The target is a TIGR02301 family protein from the Rhizobium/Agrobacterium group. Its binding site is a mostly helical surface edged by loops, which a 79-residue minibinder meets with its second and third helices.

Target sequence: MAICIAGSFSAFAAHADTLPSVPTGAEMDVAFQGMIYARACDIRYKRPAMIWDSKSVFLKYAREAYSDPQAITEKAFKESQIQTTRAYAKASKEFTVEFCTRLAKLFQQQLGR

Starting binder: PTKEEVLRAIREVKARLERILNDPKYAAMFFPFAGILEGHIAGLFREFAENPDDPAVREILQARVKLLNRIIDQLKAVE

Predicted complex (target, then binder):
């Protein structure tokens, strides 16, 4: 989590304004962390749909905040996938079947599904 | 919003998150996001302390509290 601040900070810093919109700050950080957790859940339980759903959720919020939401989403997605190593995914006790199932449902709810 | 209203709003979202993290019904879903949410709450206190007399900052802080409460609502709604 604390190390992932750099990834969240990178998304926040890539927005690079001194007065970020409130809808973009915390929501973008949570959405970025969601992409990390979705990859971890896929590594552990083979849930590739969660990866794509998490990216779509990030794009949804990026459209509210960035002039080029597709570009920032591709950059953030690549960073999230690189940061989420197999060792991290397997070592963390937080990636239970229950957590990953709830997270997948969160993505569906955010996408209106 | 007044200084007191903003400070109260920040304290309330902090207390809300603390209660949720101590509630076994919600703790498992919230724990992996806790550091992010706590960091944003700490940032709200810091920005308030650094800019207590700026009404534009107070509006931004109030909107950020509303956003944090919305995020908490969304995480609680997941089964």
């Amino acid at each position: 989590m604390a190390i992932c601040i750099a990834g969240s900070f990178s998304a926040f810093a890539a927005h690079a304004d001194t007065l970020p919109s409130v809808p973009t700050g915390a929501e973008m950080d949570v959405a970025f962390q969601g992409m990390i957790y979705a990859r971890a859940c896929d590594i552990r339980y083979k849930r590739p749909a969660m990866i794509w759903d998490s990216k779509s959720v990030f794009l949804k919020y990026a459209r509210e905040a960035y002039s080029d939401p597709q570009a920032i989403t591709e950059k953030a997605f690549k960073e999230s996938q690189i940061q989420t190593t197999r060792a991290y995914a397997k070592a963390s006790k937080e990636f239970t079947v229950e957590f990953c199932t709830r997270l997948a449902k969160l993505f569906q709810q955010q996408l209106g599904r | 919003p007044t200084k007191e209203e903003v400070l109260r709003a920040i304290r309330e979202v902090k207390a809300r998150l603390e209660r949720i993290l101590n509630d076994p019904k919600y703790a498992a879903m919230f724990f992996p996001f806790a550091g992010i949410l706590e960091g944003h709450i700490a940032g709200l206190f810091r920005e308030f302390a650094e800019n207590p007399d700026d009404p534009a900052v107070r509006e931004i802080l109030q909107a950020r509290v509303k956003l944090l409460n919305r995020i908490i609502d969304q995480l609680k709604a997941v089964e």

All structures and outcomes here are computed predictions, untested by experiment. Each mutant is made from, and compared with, the reference: the best design so far, initially the starting binder.

## Mutant 1: Q74T

What happens to binding if we go with Q74T?

Result: Predicted binding is roughly unchanged, so Q74 stays. In helix 3, glutamine only grazes target Y61, L106 and Q110; the shorter threonine rests against Q110 to no evident advantage.

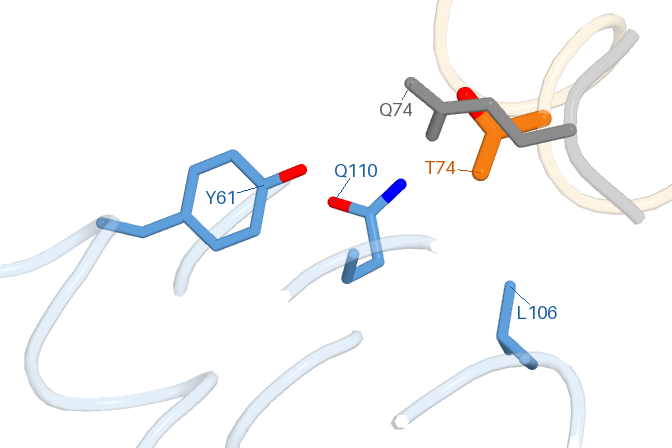
Q74T, with the old side chain gray, the new one orange, and target Y61, L106 and Q110 blue. The close-ups each come from a single predicted structure, whose polar contacts are dashed; some don't hold up in repeat predictions, and the text doesn't count them.

## Mutant 2: D54N

By your best estimate, does D54N strengthen, weaken or preserve binding?

Result: It preserves binding, by this estimate, and the reference stands. Neither residue makes lasting contact with the target from this loop, so the charge here seems unimportant.

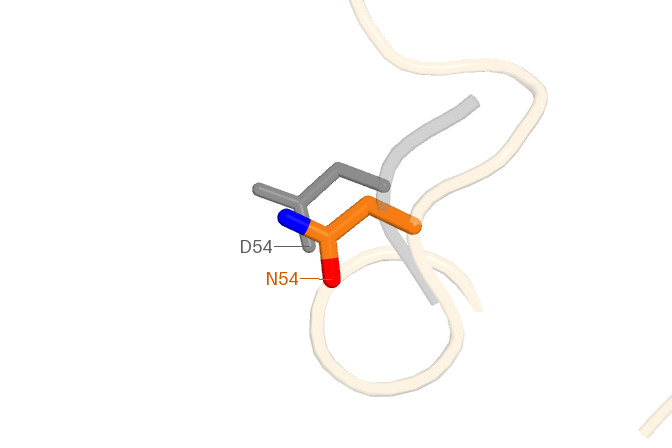
D54N, with no target residue near enough to show.

## Mutant 3: H40M

Is the H40M mutant a stronger binder than the reference, or a weaker one?

Result: A far weaker one, as modelled, so H40 stays. This helix 2 histidine lies against target G25 and A26 and hydrogen bonds to D29. With methionine, the binder cannot be placed reliably, suggesting that this spot needs a polar group.

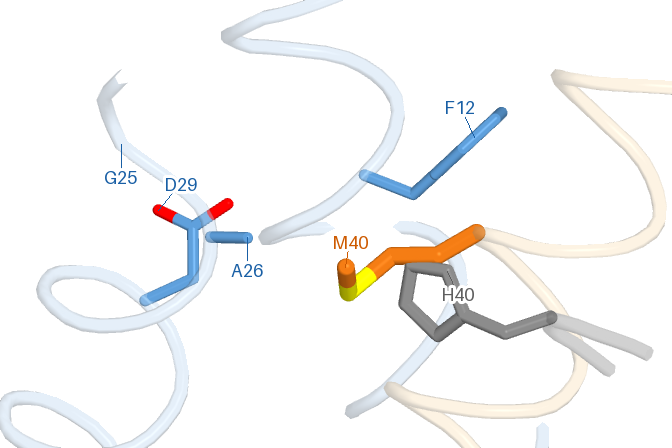
H40M beside target F12, G25, A26 and D29.

## Mutant 4: K25V

Would K25V strengthen the binder's grip on the target?

Result: No, predicted binding stays about where it was, and K25 remains. Lysine and valine alike only brush target R102 from this loop.

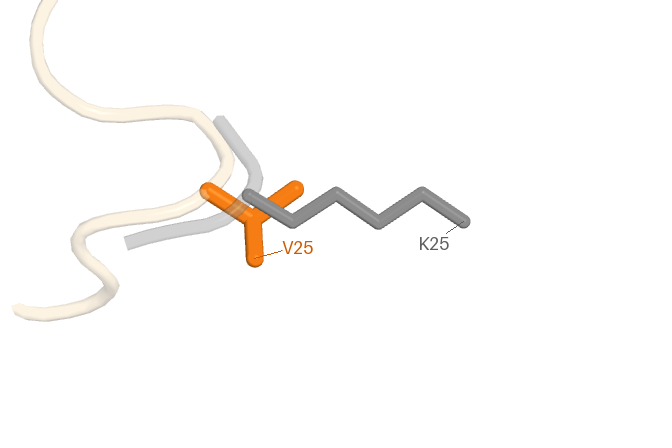
K25V, with no target residue in drawing range.

## Mutant 5: M29L

Would you expect M29L to destabilise the complex?

Result: No, stability likely stays about the same, and the reference is unchanged. From helix 2, methionine touches target F99, R102, L103 and L106. Leucine reaches only the first two, which apparently provides enough hydrophobic cover.

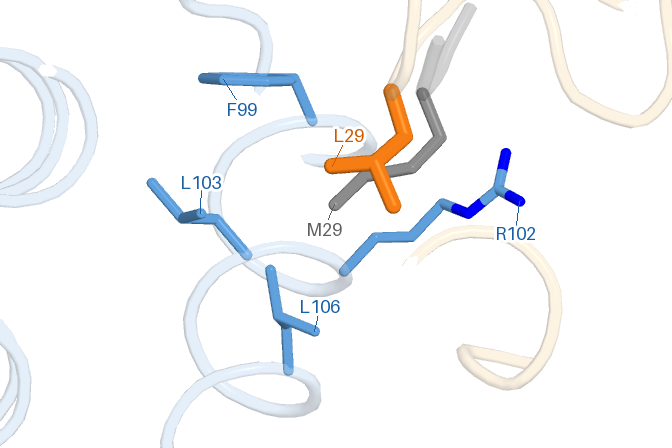
M29L with target F99, R102, L103 and L106.

## Mutant 6: P32D

Suppose P32D is introduced. What happens to binding?

Result: It is predicted to weaken sharply, so P32 stays. This helix 2 proline nestles against target Y37, E94 and F99, its backbone hydrogen bonded to Y37. The mutant has no dependable binding mode, perhaps because aspartate brings negative charge among aromatic rings and beside E94.

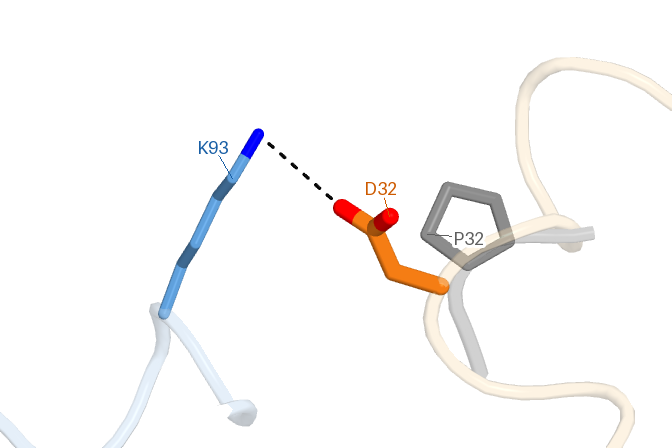
P32D near target K93, with the old binder overlaid on the new pose.

## Mutant 7: R64M

What happens to binding with R64M?

Result: Predicted binding gets much weaker, and R64 is retained. This helix 3 arginine has no consistent target partner, yet methionine leaves the binder's placement uncertain. The contacts do not explain the loss.

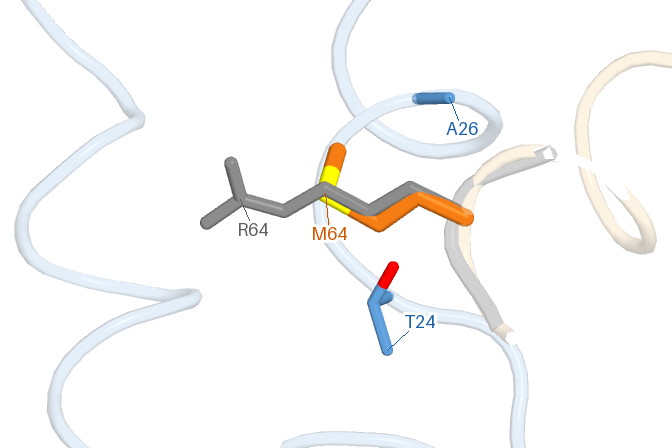
R64M near target T24 and A26, with the old binder overlaid on the new pose.

## Mutant 8: F33Y

Would you estimate that F33Y strengthens, weakens or preserves binding?

Result: It weakens binding, by this estimate, and is dropped. Binder F33, in helix 2, sits among target V30, Q33, Y37 and F99. Tyrosine gives no trustworthy arrangement; its extra hydroxyl may fit poorly in this largely nonpolar pocket.

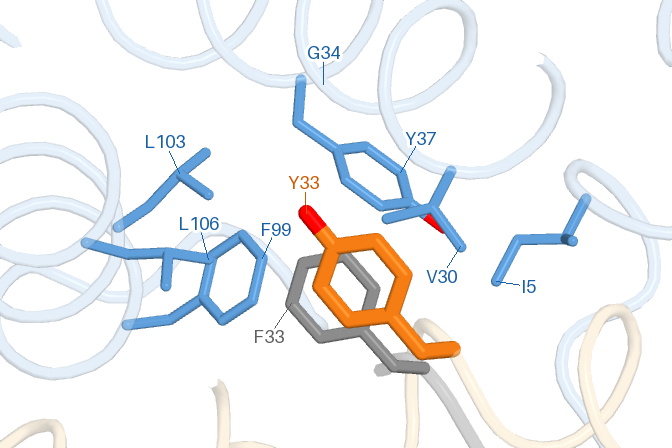
F33Y amid target residues including V30, G34, Y37 and F99.

## Mutant 9: P32T

Which better describes the P32T mutant: stronger than the reference, or weaker?

Result: Weaker, in the prediction, so proline remains. Its contacts with target Y37, E94 and F99 give way to an uncertain pose. Small, polar threonine probably offers those aromatic rings a poorer packing surface.

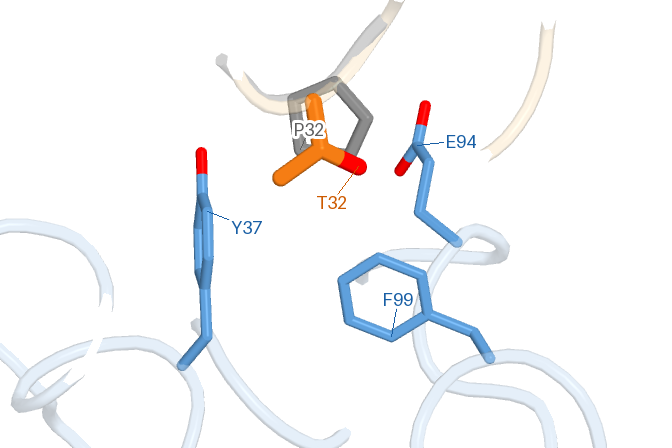
P32T with target Y37, E94 and F99.

## Mutant 10: A28P

Would A28P tighten the binder's hold on the target?

Result: Yes, it strengthens predicted binding and joins the reference. Both residues merely skim target F99, so contacts do not account for the gain. Proline may steady the backbone near the start of helix 2.

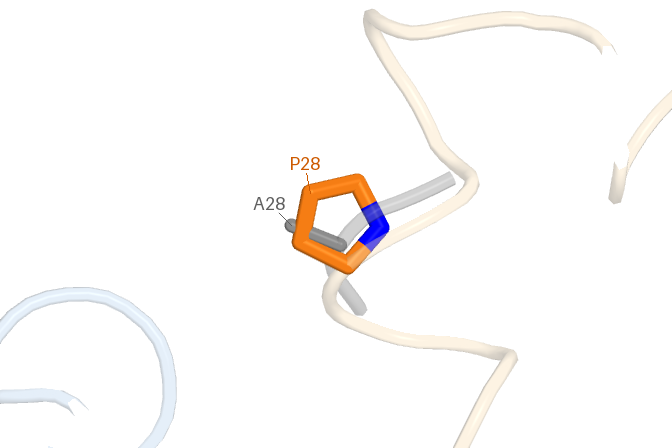
A28P, with no target residue close enough to appear.

## Mutant 11: L67V

Do you expect L67V to destabilise the complex?

Result: No, the complex is predicted to be greatly stabilised, and L67V is carried forward. In helix 3, leucine touches target T24 and E27, whereas valine touches only E27. The smaller side chain may let the helix settle more comfortably against the target.

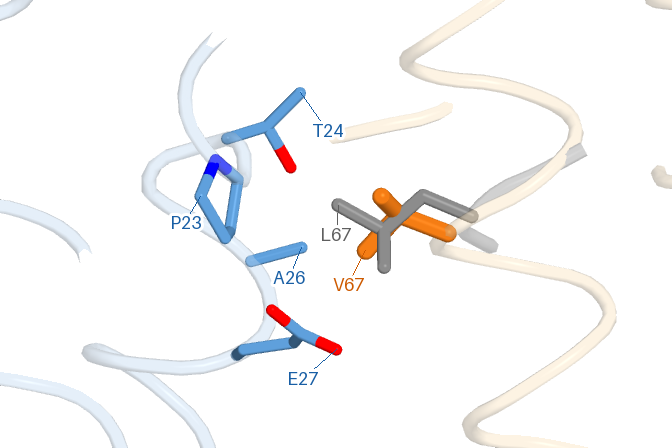
L67V beside target P23, T24, A26 and E27.

## Mutant 12: L37K

Suppose the binder carries L37K. How does its binding respond?

Result: It probably weakens severely, so L37 stays. This helix 2 leucine has only glancing contact with target V30, and the mutant finds no reliable pose. Lysine may disrupt the binder's own hydrophobic packing or bury a charge near V30.

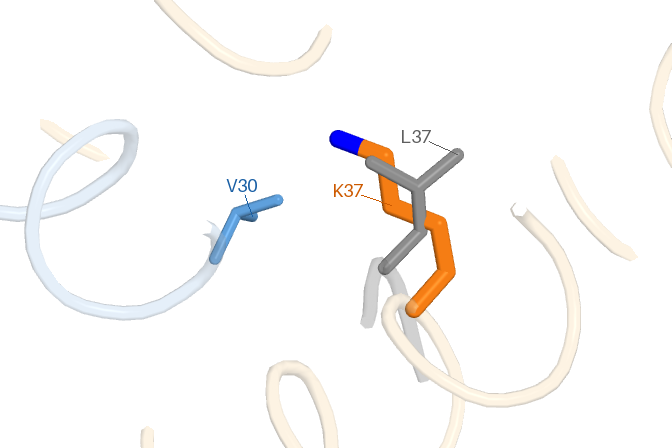
L37K near target V30, with the old binder overlaid on the new pose.

## Mutant 13: A77L

What happens to binding if we choose A77L?

Result: Modelled binding gets weaker, and A77 is kept. Either side chain scarcely reaches target Q109 from helix 3, so the contacts leave the decline unexplained.

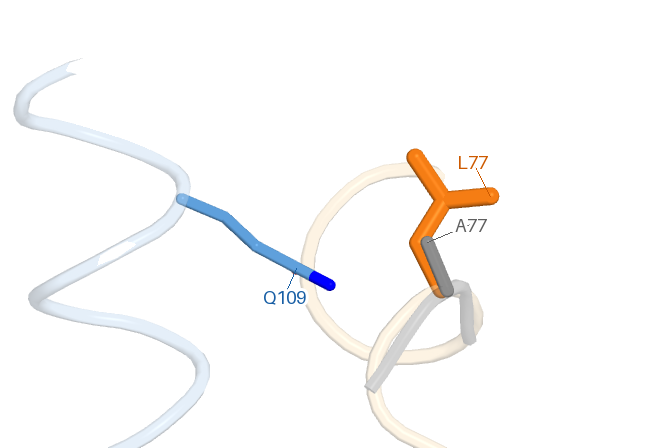
A77L beside target Q109.

## Mutant 14: E79V

What is your estimate for E79V: does it strengthen, weaken or preserve binding?

Result: It strengthens binding, by this estimate, and enters the reference. The binder's terminal glutamate has no stable partner, while valine leans on target R102 and forms a backbone hydrogen bond with it, plausibly anchoring the tail. Elsewhere, binder I36 gains contact with target V30 and binder R64 with target P23, while binder M29 loses target L106.

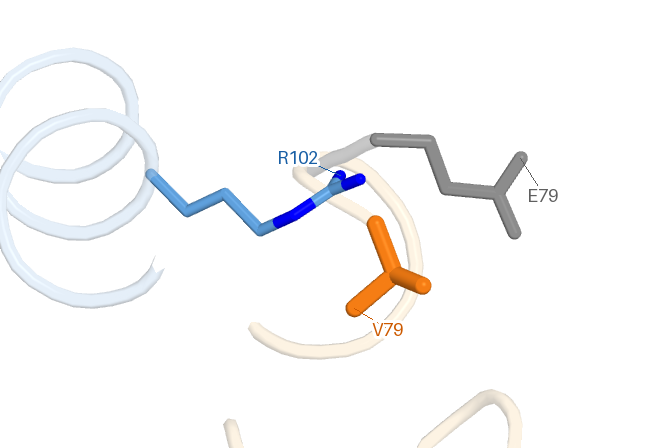
E79V beside target R102.

## Mutant 15: P32Y

Does P32Y make a stronger binder than the reference, or a weaker one?

Result: Neither; it is predicted to bind about equally, and P32 stays. Tyrosine keeps proline's contacts with target Y37, E94 and F99, adds A6 and hydrogen bonds to the E94 backbone. However, the pose shifts, and binder M29, F33 and V79 lose their packing against target L103, F99 and R102, respectively. The gains and losses may cancel.

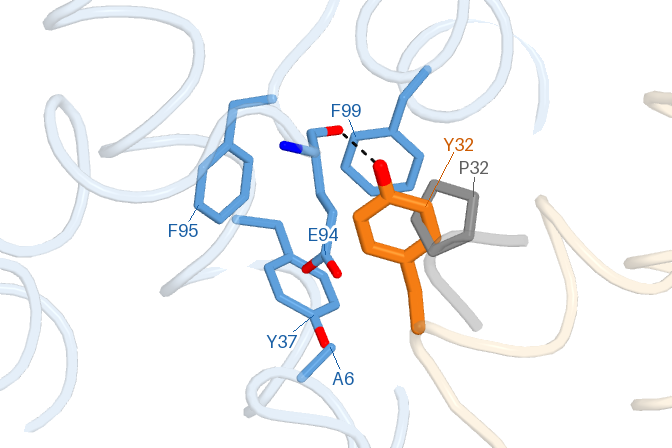
P32Y with target A6, Y37, E94, F95 and F99.

## Mutant 16: I36F

Would I36F strengthen how the binder grips the target?

Result: No, it weakens the predicted grip and is set aside. From helix 2, isoleucine meets target D29, V30 and Q33; phenylalanine retains only Q33. Its bulky ring probably matches this surface less well.

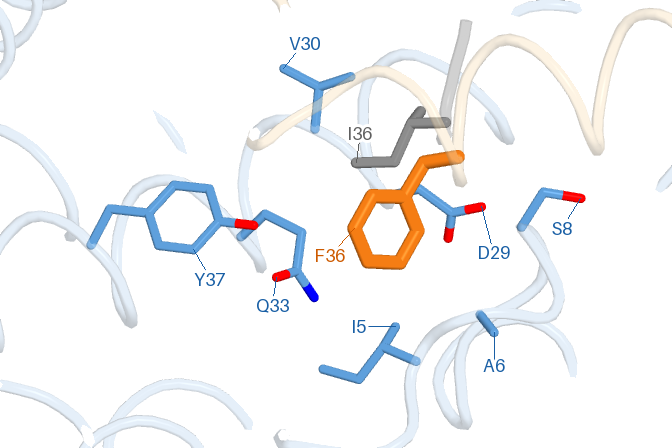
I36F among target residues including D29, V30, Q33 and Y37.

## Mutant 17: H40E

Should we expect H40E to destabilise the complex?

Result: No, stability is likely much the same, and H40 remains. Glutamate keeps contact with target A26 but loses G25 and the hydrogen bond to D29, and binder R64 parts from target P23. That bond therefore seems dispensable; given methionine's result, polarity may matter more.

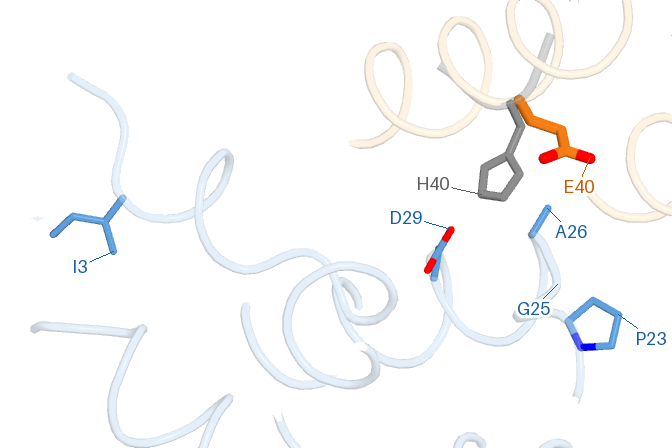
H40E with target I3, P23, G25, A26 and D29.

## What the predictions favor

The best design is A28P+L67V+E79V, predicted to bind far better than the start.

Final sequence: PTKEEVLRAIREVKARLERILNDPKYAPMFFPFAGILEGHIAGLFREFAENPDDPAVREILQARVKVLNRIIDQLKAVV

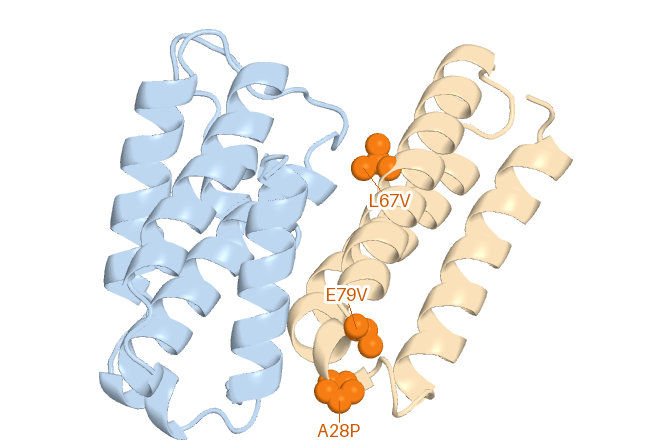
The final complex, with the target pale blue, the binder pale orange and the side chains of A28P+L67V+E79V as orange spheres.

On binder helix 2, the predictions favor a nonpolar face: M29, P32, F33 and I36 cover the target surface around V30, Q33, Y37 and F99, with binder F31 against target E94. Position 29 tolerates leucine, and position 32 tolerates tyrosine, which like proline offers a ring to pack with. Proline is preferred to alanine at 28, and position 40 appears to want a polar residue, either histidine or glutamate.

On helix 3, they favor compact valine at 67 beside target E27, which also forms a salt bridge with binder R70. Binder I71 packs against target A26, E27 and V30, and binder V78 and V79 hold target R102, with valine preferred to glutamate at the terminus. Binder Q74 hydrogen bonds to target Q110 in the final complex. The roles of binder positions 31, 70, 71 and 78 rest on modelled contacts alone.

The predictions argue against small polar or acidic residues at binder position 32, tyrosine at 33, phenylalanine at 36 and methionine at 40. They also favor keeping binder L37, R64 and A77, where the replacements tried are costly even though these residues touch the target very little.